Mutations in an antibody Fv against a DUF3568 domain-containing protein

The starting design was an Fv modelled with its loops across a charged patch of a DUF3568 domain-containing protein from an unclassified Candidatus Omnitrophota bacterium. All structures, and all gains, losses and ties in binding, were computed rather than measured.

Target: MRTIGMILTGALFCFYFSGCATVEKMLPFHDEVLVYELPLDLTYLRTTEAMETLPGWVIESTDKEKGVIAARNVEYSRLDDSDTRTVTVLVKRVDRTHTSVTLAPESQRSLSGGDMLKAIDTMLSAELK

Starting design: VH: EVQLLESGGGLEQPGGSLRLSCVVSGFPINKLEMNWVRQAPGKGLEWVAIITSLYGLTYHADSVKGRFTISRDDSKNTLFLQMNNLRAEDTAVYYCTTVDGKKIPDALVFWGQGTLVTVSS VL: DIVMTQSPLSLPVSPGEPASISCRSTQSLLNDGKNLLDWYLQKPGQSPQLLIYLASNRYSGVPDRFSGSGSGTYFTLKISRVEAEDFGVYYCVQDLDVSVTFGQGTKLEIK

Computed backbone of the complex, before any changes:
């Protein structure tokens, strides 16, 4: 669940004498479980390919046995810490012909996680007729 | 209960073609993941192909890829296997089979009696 | 492809004796805490019948003299006391992938 109406850059001005709050970045929350009528190996492959289509992102690590795909933003800057540097995706077998795709918990609150899920859904939906 | 009945087997020459049918009773075929499995005489079982329930996607074993095509006709509740460019090693009993998706989503629970395909000169 | 190897390929047994059949896979069949390995019996002149699913669960109507065990790459089917109706060919099957693979079969035959 994301907080509505907050500024995504993380400052709230404290003008008075109490209740000064640091405005946290209000990043969207993505806990969707995408389920596809596709076998595990094909889904894993297409998910990896989809994640590689996002400009500025590269696959950092994979663990096919655990269904883990991690990508890192190679354009990431320490001075621009507005969103996550990494996105981890979980690809889990449901049965021979169905597979689920989710963001790992640490990636669920992010703009880049959402963009990654959208790219994945675009590619996997194109695989389905 | 799901019942499966194969037909269309017979004698064919190498390079020939056959089309197998499997009539499904007791359940809509487009809610079933339908498979073909074959067994050469005196040999073990070999998976041949699957068609998925919702989108009707197909996957074939490497040994038959490009020669065999699984398909279905939902209005007739019938599964097909089109077998082209037949080879002697395709000689087998062909079974249609499916899962009991609610309890046992992967195991092949329902089997037909099989239909014999013989490929010889 | 995942290769399934059964042992022995032929198993002569007298009724009332125990029987044990092993199955090895070239890859782990463990997925999310489940071993995606099934056991089938094919009696003479019949289609295969499911006996055990997920390595150790008996299918409906299967007598409790049948038990499955194992994990990862090595699995065993045991029959505590072989009965006349138990003779036939036993297959292990991986169903981790969209394409299933069968072991070569173990013929349980009367001694």
């Amino acid at each position: 669940m994301r907080t509505i109406g907050m500024i995504l850059t993380g400052a709230l001005f404290c003008f008075y004498f109490s209740g000064c709050a640091t405005v946290e970045k209000m990043l969207p929350f993505h806990d969707e479980v995408l389920v596809y009528e596709l076998p595990l190996d094909l889904t894993y492959l297409r998910t990896t390919e989809a994640m590689e289509t996002l400009p500025g992102w590269v696959i950092e690590s994979t663990d096919k046995e655990k269904g883990v795909i991690a990508a890192r933003n190679v354009e990431y800057s320490r001075l621009d810490d507005s969103d996550t540097r990494t996105v981890t995706v979980l690809v889990k077998r449901v049965d021979r012909t169905h597979t689920s795709v989710t963001l790992a918990p640490e990636s669920q609150r992010s703009l880049s996680g959402g963009d990654m899920l959208k790219a994945i859904d675009t590619m996997l939906s194109a695989e389905l007729k | 209960e799901v019942q499966l009945l194969e037909s269309g087997g017979g004698l064919e020459q190498p390079g020939g073609s056959l089309r197998l049918s499997c009539v499904v009773s007791g359940f809509p075929i487009n809610k079933l993941e339908m498979n073909w499995v074959r067994q050469a005489p005196g040999k073990g079982l070999e998976w041949v192909a699957i068609i998925t329930s919702l989108y009707g996607l197909t996957y074939h074993a490497d040994s038959v890829k490009g020669r065999f095509t699984i398909s279905r006709d939902d209005s007739k509740n019938t599964l097909f296997l089109q077998m082209n460019n037949l080879r002697a090693e395709d000689t087998a009993v062909y079974y249609c089979t499916t899962v009991d998706g609610k309890k046992i989503p992967d195991a092949l629970v329902f089997w037909g009696q099989g239909t014999l395909v013989t490929v010889s000169s | 492809d995942i290769v399934m190897t059964q042992s022995p390929l032929s198993l002569p047994v007298s009724p009332g004796e125990p029987a044990s059949i092993s199955c090895r896979s070239t890859q782990s069949l463990l997925n999310d805490g489940k071993n995606l390995l099934d056991w089938y019996l094919q009696k003479p002149g019949q289609s295969p019948q499911l006996l055990i699913y997920l390595a150790s669960n008996r299918y409906s109507g299967v007598p409790d003299r049948f038990s499955g065990s194992g994990s990862g790459t090595y699995f065993t089917l045991k029959i505590s006391r072989v009965e006349a109706e138990d003779f036939g060919v036993y297959y292990c099957v991986q169903d981790l992938d969209v394409s299933v693979t069968f072991g070569q079969g173990t013929k349980l035959e009367i001694k």

Numbering is sequential along each chain, with binder residues marked VH or VL and unmarked residues belonging to the target. CDR-H2 hydrogen-bonded to E37 and rested against P39 and L128. CDR-L1 and CDR-L3 surrounded R93, while both chains met R96 and VH met T97. Binder carboxylates lay near the target's D41 and D95.

The first mutant was VH D106Q + VL V98Y. VH D106 had sat near the like-charged D95, while VL V98 touched P39 and hydrogen-bonded through its backbone to R96. The mutant was predicted to be a weaker binder than the starting design. The glutamine only grazed R93 and R96, and the tyrosine kept the valine's contacts and added T97. These contacts did not explain the loss.

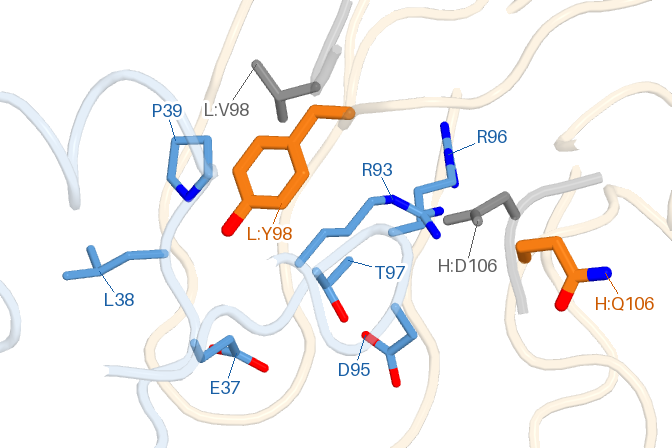
VL V98Y + VH D106Q near target P39, R93, D95, R96 and T97, with old side chains gray, new ones orange and target residues blue. In every panel, a dashed line is a polar contact in that particular model; the discussion ignores those that don't recur across predictions.

VH G56H + VH L108Q changed residues that had just brushed E37 and R96, respectively. The modelled hold on the target was weaker. The histidine remained peripheral, the glutamine made no lasting contact, and VL L36 left R93. Replacing a flexible glycine may have strained CDR-H2, though neither mutation was tested alone.

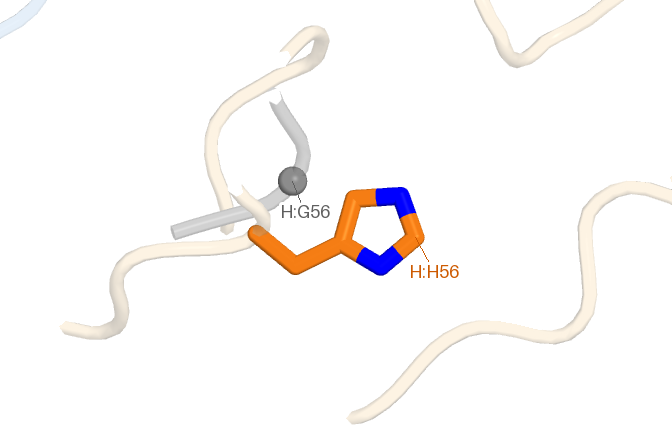
VH G56H, with no target residue close enough to be drawn.

VH E33K reversed a charge near D95, in a residue that also touched and hydrogen-bonded to T97. In the predictions it appeared neutral, and the starting design stayed the running best. The lysine kept the T97 contacts and formed a salt bridge with D95. Perhaps the cost of stripping water from the charges offset their attraction.

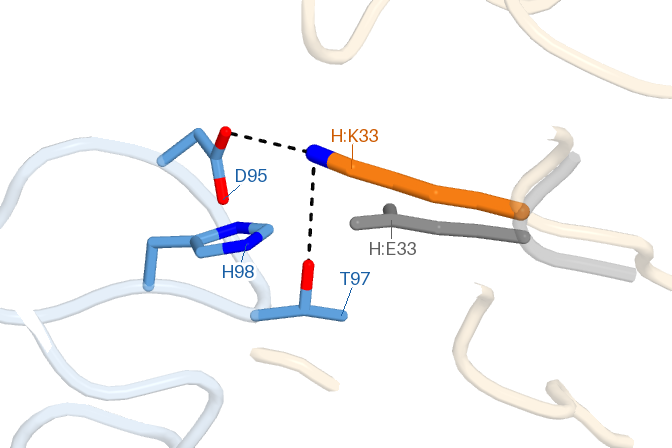
VH E33K with target D95, T97 and H98.

VH D106Q + VL D95E replaced the aspartate near target D95 and another that touched R96 and bonded through its backbone to R93. The computed effect was that binding became neither stronger nor weaker. The glutamine only skimmed target D95, and the glutamate stayed against R96 but lost the R93 bond. Relief of repulsion may have balanced the lost contacts.

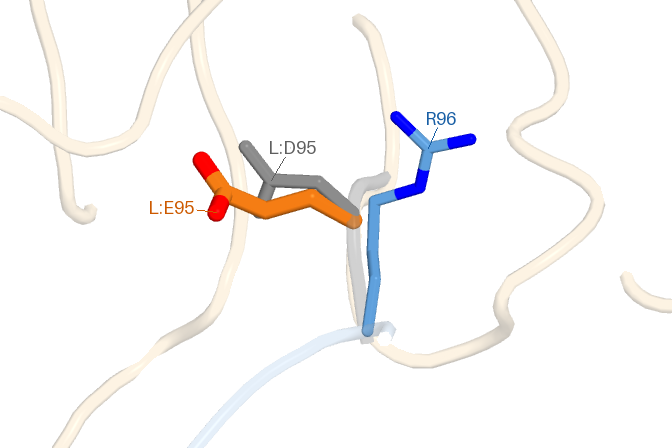
VL D95E with target R96, the old binder laid onto the new pose.

VH I50T + VH Y55E altered an isoleucine at the fringe of R96 and T97, and a tyrosine that lay against E37 and L128 with a backbone bond to E37. The pair was expected to weaken binding greatly. The complex could not be modelled reliably, so any explanation was tentative, but losing the ring and placing an acid beside E37 were plausible causes.

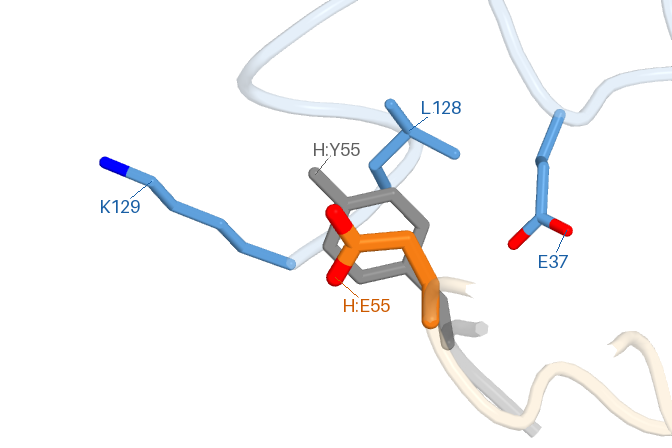
VH Y55E with target E37, L128 and K129.

VH D106W put a large aromatic group in place of the acid near D95. The predicted direction for binding was downward. The tryptophan leaned on D95 and hydrogen-bonded to the V94 backbone, but VL L36 and VL D95 lost their contacts with R93. Its bulk may have disturbed the light chain's grip.

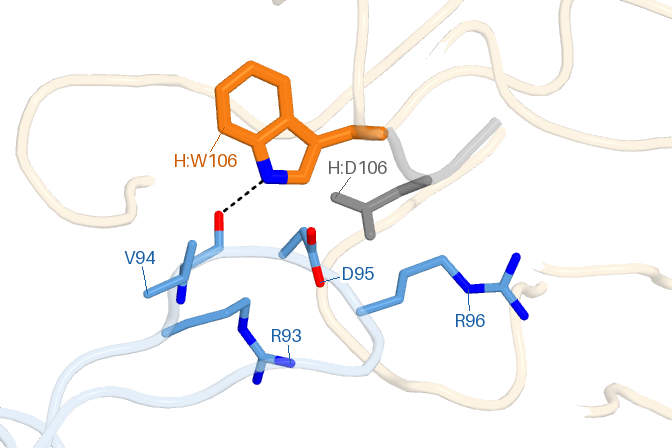
VH D106W with target R93, V94, D95 and R96.

VH D106F replaced the same D95-facing aspartate with a wholly nonpolar ring. The mutant was computed to be a much weaker binder, with no trustworthy placement on the target. Unlike tryptophan, phenylalanine has no side-chain hydrogen-bond donor, which may have suited these charged surroundings even less.

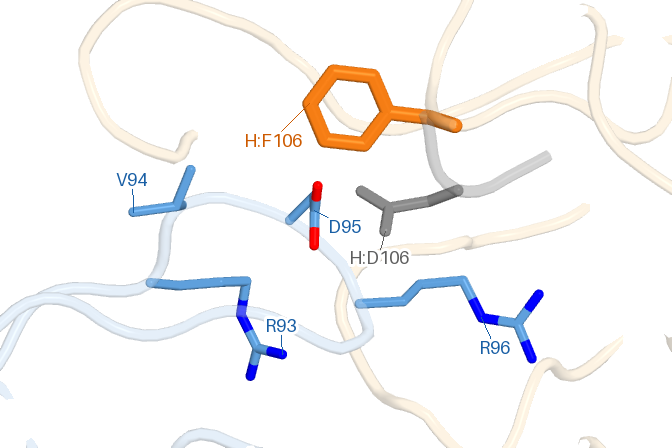
VH D106F with target R93, V94, D95 and R96.

VL V98Q changed the valine that touched P39 and bonded to R96. The predicted hold on the target was about the same. Glutamine preserved both contacts, probably because the bond came from the backbone and its methylenes could cover the proline.

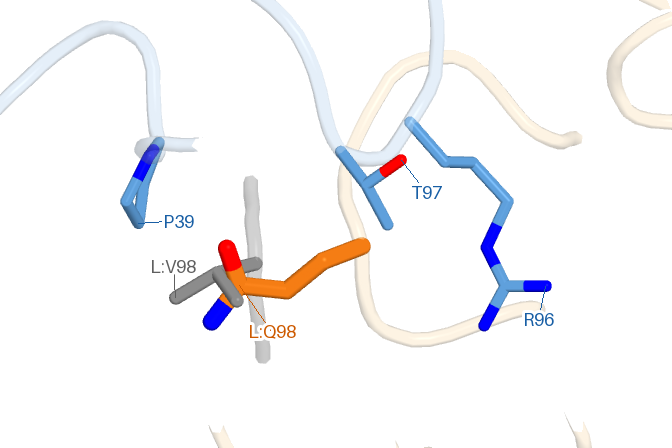
VL V98Q with target P39, R96 and T97.

VH I50Y + VH G56H enlarged residues with only slight contact, the former with R96 and T97 and the latter with E37. In the model, this appeared to compromise binding severely. The tyrosine pressed against R96 and T97, the histidine had no stable partner, and the pose shifted. The bonds from VH N35 to R96 and VH T52 to E37 disappeared, suggesting that the added bulk displaced the heavy chain.

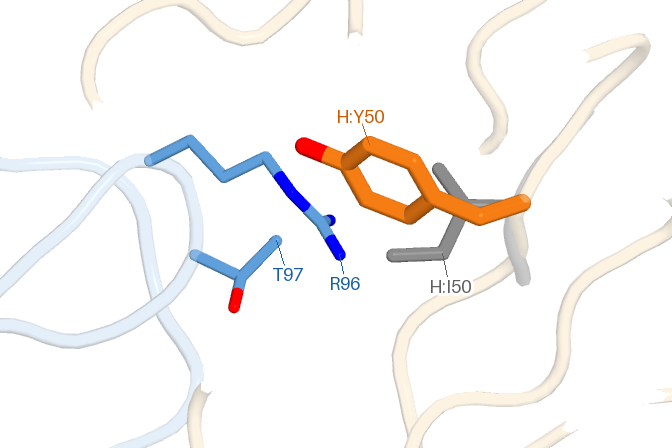
VH I50Y with target R96 and T97, the old binder laid onto the new pose.

VL L36H replaced a leucine lying against R93. The predicted effect was stronger binding, and this mutant became the running best. Histidine kept that contact, and VL L96 now also rested against R93. A flat, polar ring can stack with arginine or accept a hydrogen bond from it, which may have made it a better neighbour than leucine.

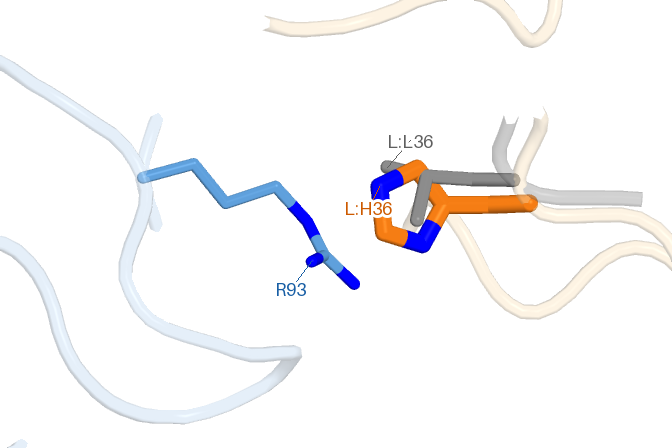
VL L36H with target R93.

VL D95Y + VL V100W changed the aspartate whose backbone bonded to R93 and a valine touching R96. The pair was expected to weaken binding sharply relative to the running best. Both rings contacted their arginines, and CDR-L1 gained contacts with E65 and K92. However, VL L96 came off R93 and VL D97 lost a backbone bond to R96, so the rings may have crowded CDR-L3.

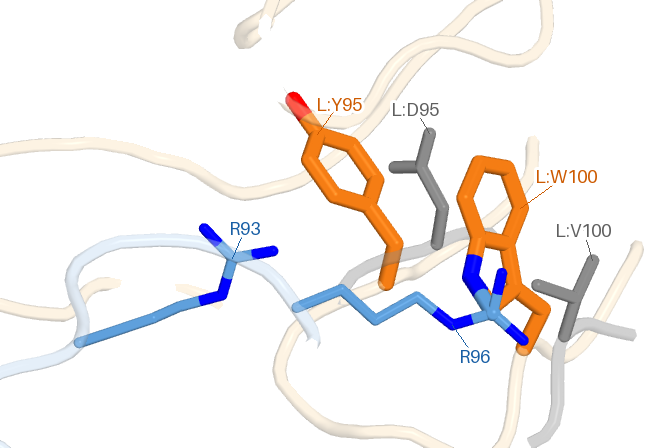
VL D95Y + VL V100W with target R93 and R96.

VH S53E + VL D97Q replaced a serine that bonded to E37 through both side chain and backbone, and an aspartate near D41 whose backbone bonded to R96. Predicted binding moved steeply downward, and no dependable pose emerged. Exchanging a hydrogen-bond donor for an acid beside E37 was the likelier culprit, although the mutations were not separated.

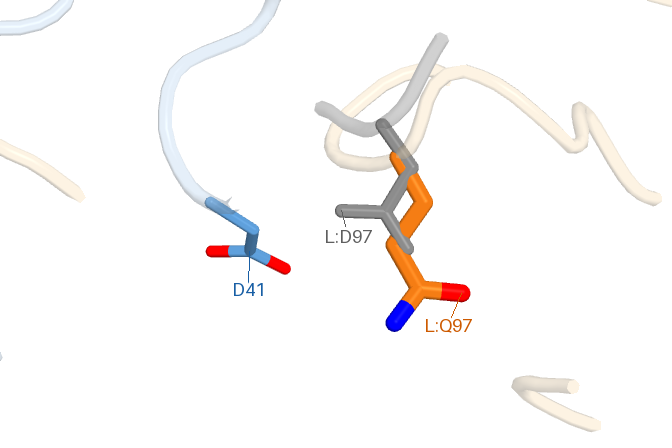
VL D97Q with target D41, the mutant laid onto the earlier design's pose.

VL N31D + VL V98H changed an asparagine against R93 and the valine contacting P39 and R96. The mutant was predicted to bind far more weakly than the running best. The histidine kept backbone bonding to R96 but left P39. VL D31 and VL D97 formed salt bridges with R93, which lost its contacts with VL H36 and VL D95, along with a salt bridge to VH D106 present in the running best. The new acid may have drawn R93 away from better partners.

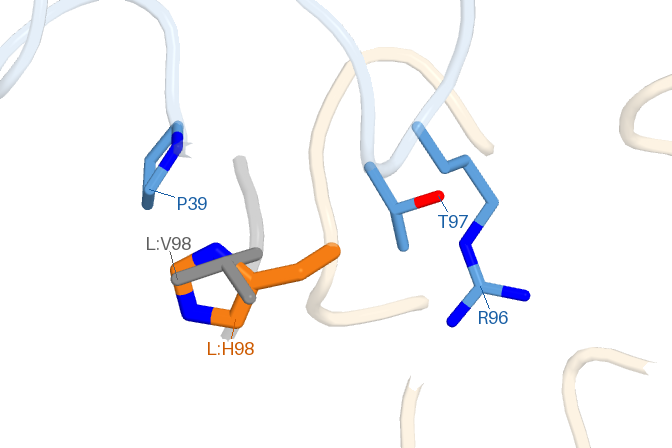
VL V98H with target P39, R96 and T97.

VH Y59S shortened a side chain that rested on P39. The computed hold on the target was weaker. Serine made no persistent contact, so the loss probably reflected the favorable fit of an aromatic ring against proline.

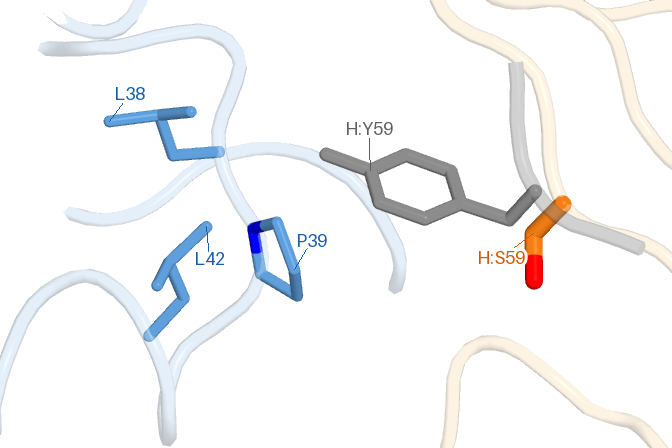
VH Y59S with target L38, P39 and L42.

VH L54S + VL D97K changed a leucine whose backbone bonded to E37 and the aspartate near D41 and R96. In the predictions, the pair appeared to boost binding, and it was carried forward with VL L36H. Both positions kept their backbone bonds, and the lysine formed a salt bridge with D41, although VH S53 lost its backbone bond to E37. Turning repulsion into attraction was a plausible reason, but the serine may also have contributed.

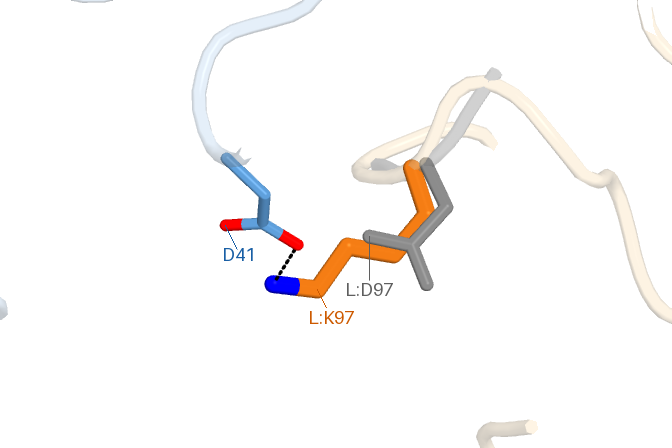
VL D97K with target D41.

VH Y55R + VH D106N replaced the tyrosine against E37 and L128, and an aspartate that by now paired with R93, touched D95 and R96, and bonded to the R96 backbone. The expected effect was much weaker binding. The arginine retained the tyrosine's contacts without gaining a salt bridge. The asparagine touched R93 and D95 and hydrogen-bonded to R93, but lost the charge pairing and the R96 contacts. Those losses, or the missing ring, could have been responsible.

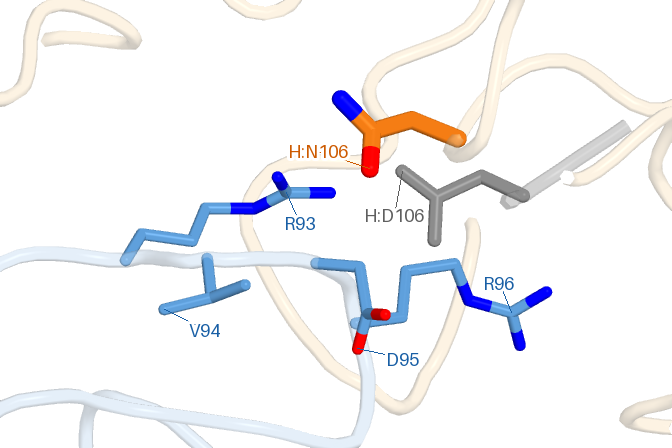
VH D106N with target R93, V94, D95 and R96.

The best design overall carried VH L54S + VL L36H + VL D97K. It was predicted to bind far better than the start, with a confidently modelled interface in which VL H36 also hydrogen-bonded to R93.

Final design: VH: EVQLLESGGGLEQPGGSLRLSCVVSGFPINKLEMNWVRQAPGKGLEWVAIITSSYGLTYHADSVKGRFTISRDDSKNTLFLQMNNLRAEDTAVYYCTTVDGKKIPDALVFWGQGTLVTVSS VL: DIVMTQSPLSLPVSPGEPASISCRSTQSLLNDGKNHLDWYLQKPGQSPQLLIYLASNRYSGVPDRFSGSGSGTYFTLKISRVEAEDFGVYYCVQDLKVSVTFGQGTKLEIK

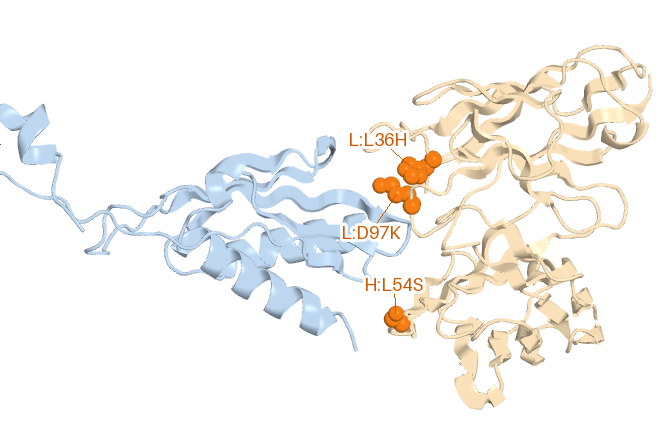
The whole final complex, with the target pale blue, the binder pale orange and the side chains that differ from the start as orange spheres.

The predictions favored a binder that surrounded R93 with histidine at VL 36, aspartate at VH 106 and backbone bonds from VL 95 and VL 96. R96 was held by VH N35 and the CDR-L3 backbone, with VL 98 accepting either valine or glutamine. E37 suited small hydroxyl residues at VH 52 and VH 53 plus CDR-H2 backbone bonds, and P39 favored an aromatic ring at VH 59. Paired mutations also supported lysine at VL 97 opposite D41 and keeping tyrosine at VH 55 against L128.

The changes to avoid were aromatics at VH 106 and, on the evidence of pairs, acids beside E37 or at VL 31 and added bulk at VH 50, VH 56, VL 95 or VL 100. A new salt bridge did not guarantee a predicted gain, and the favored changes largely preserved the existing contacts around R93, R96 and E37.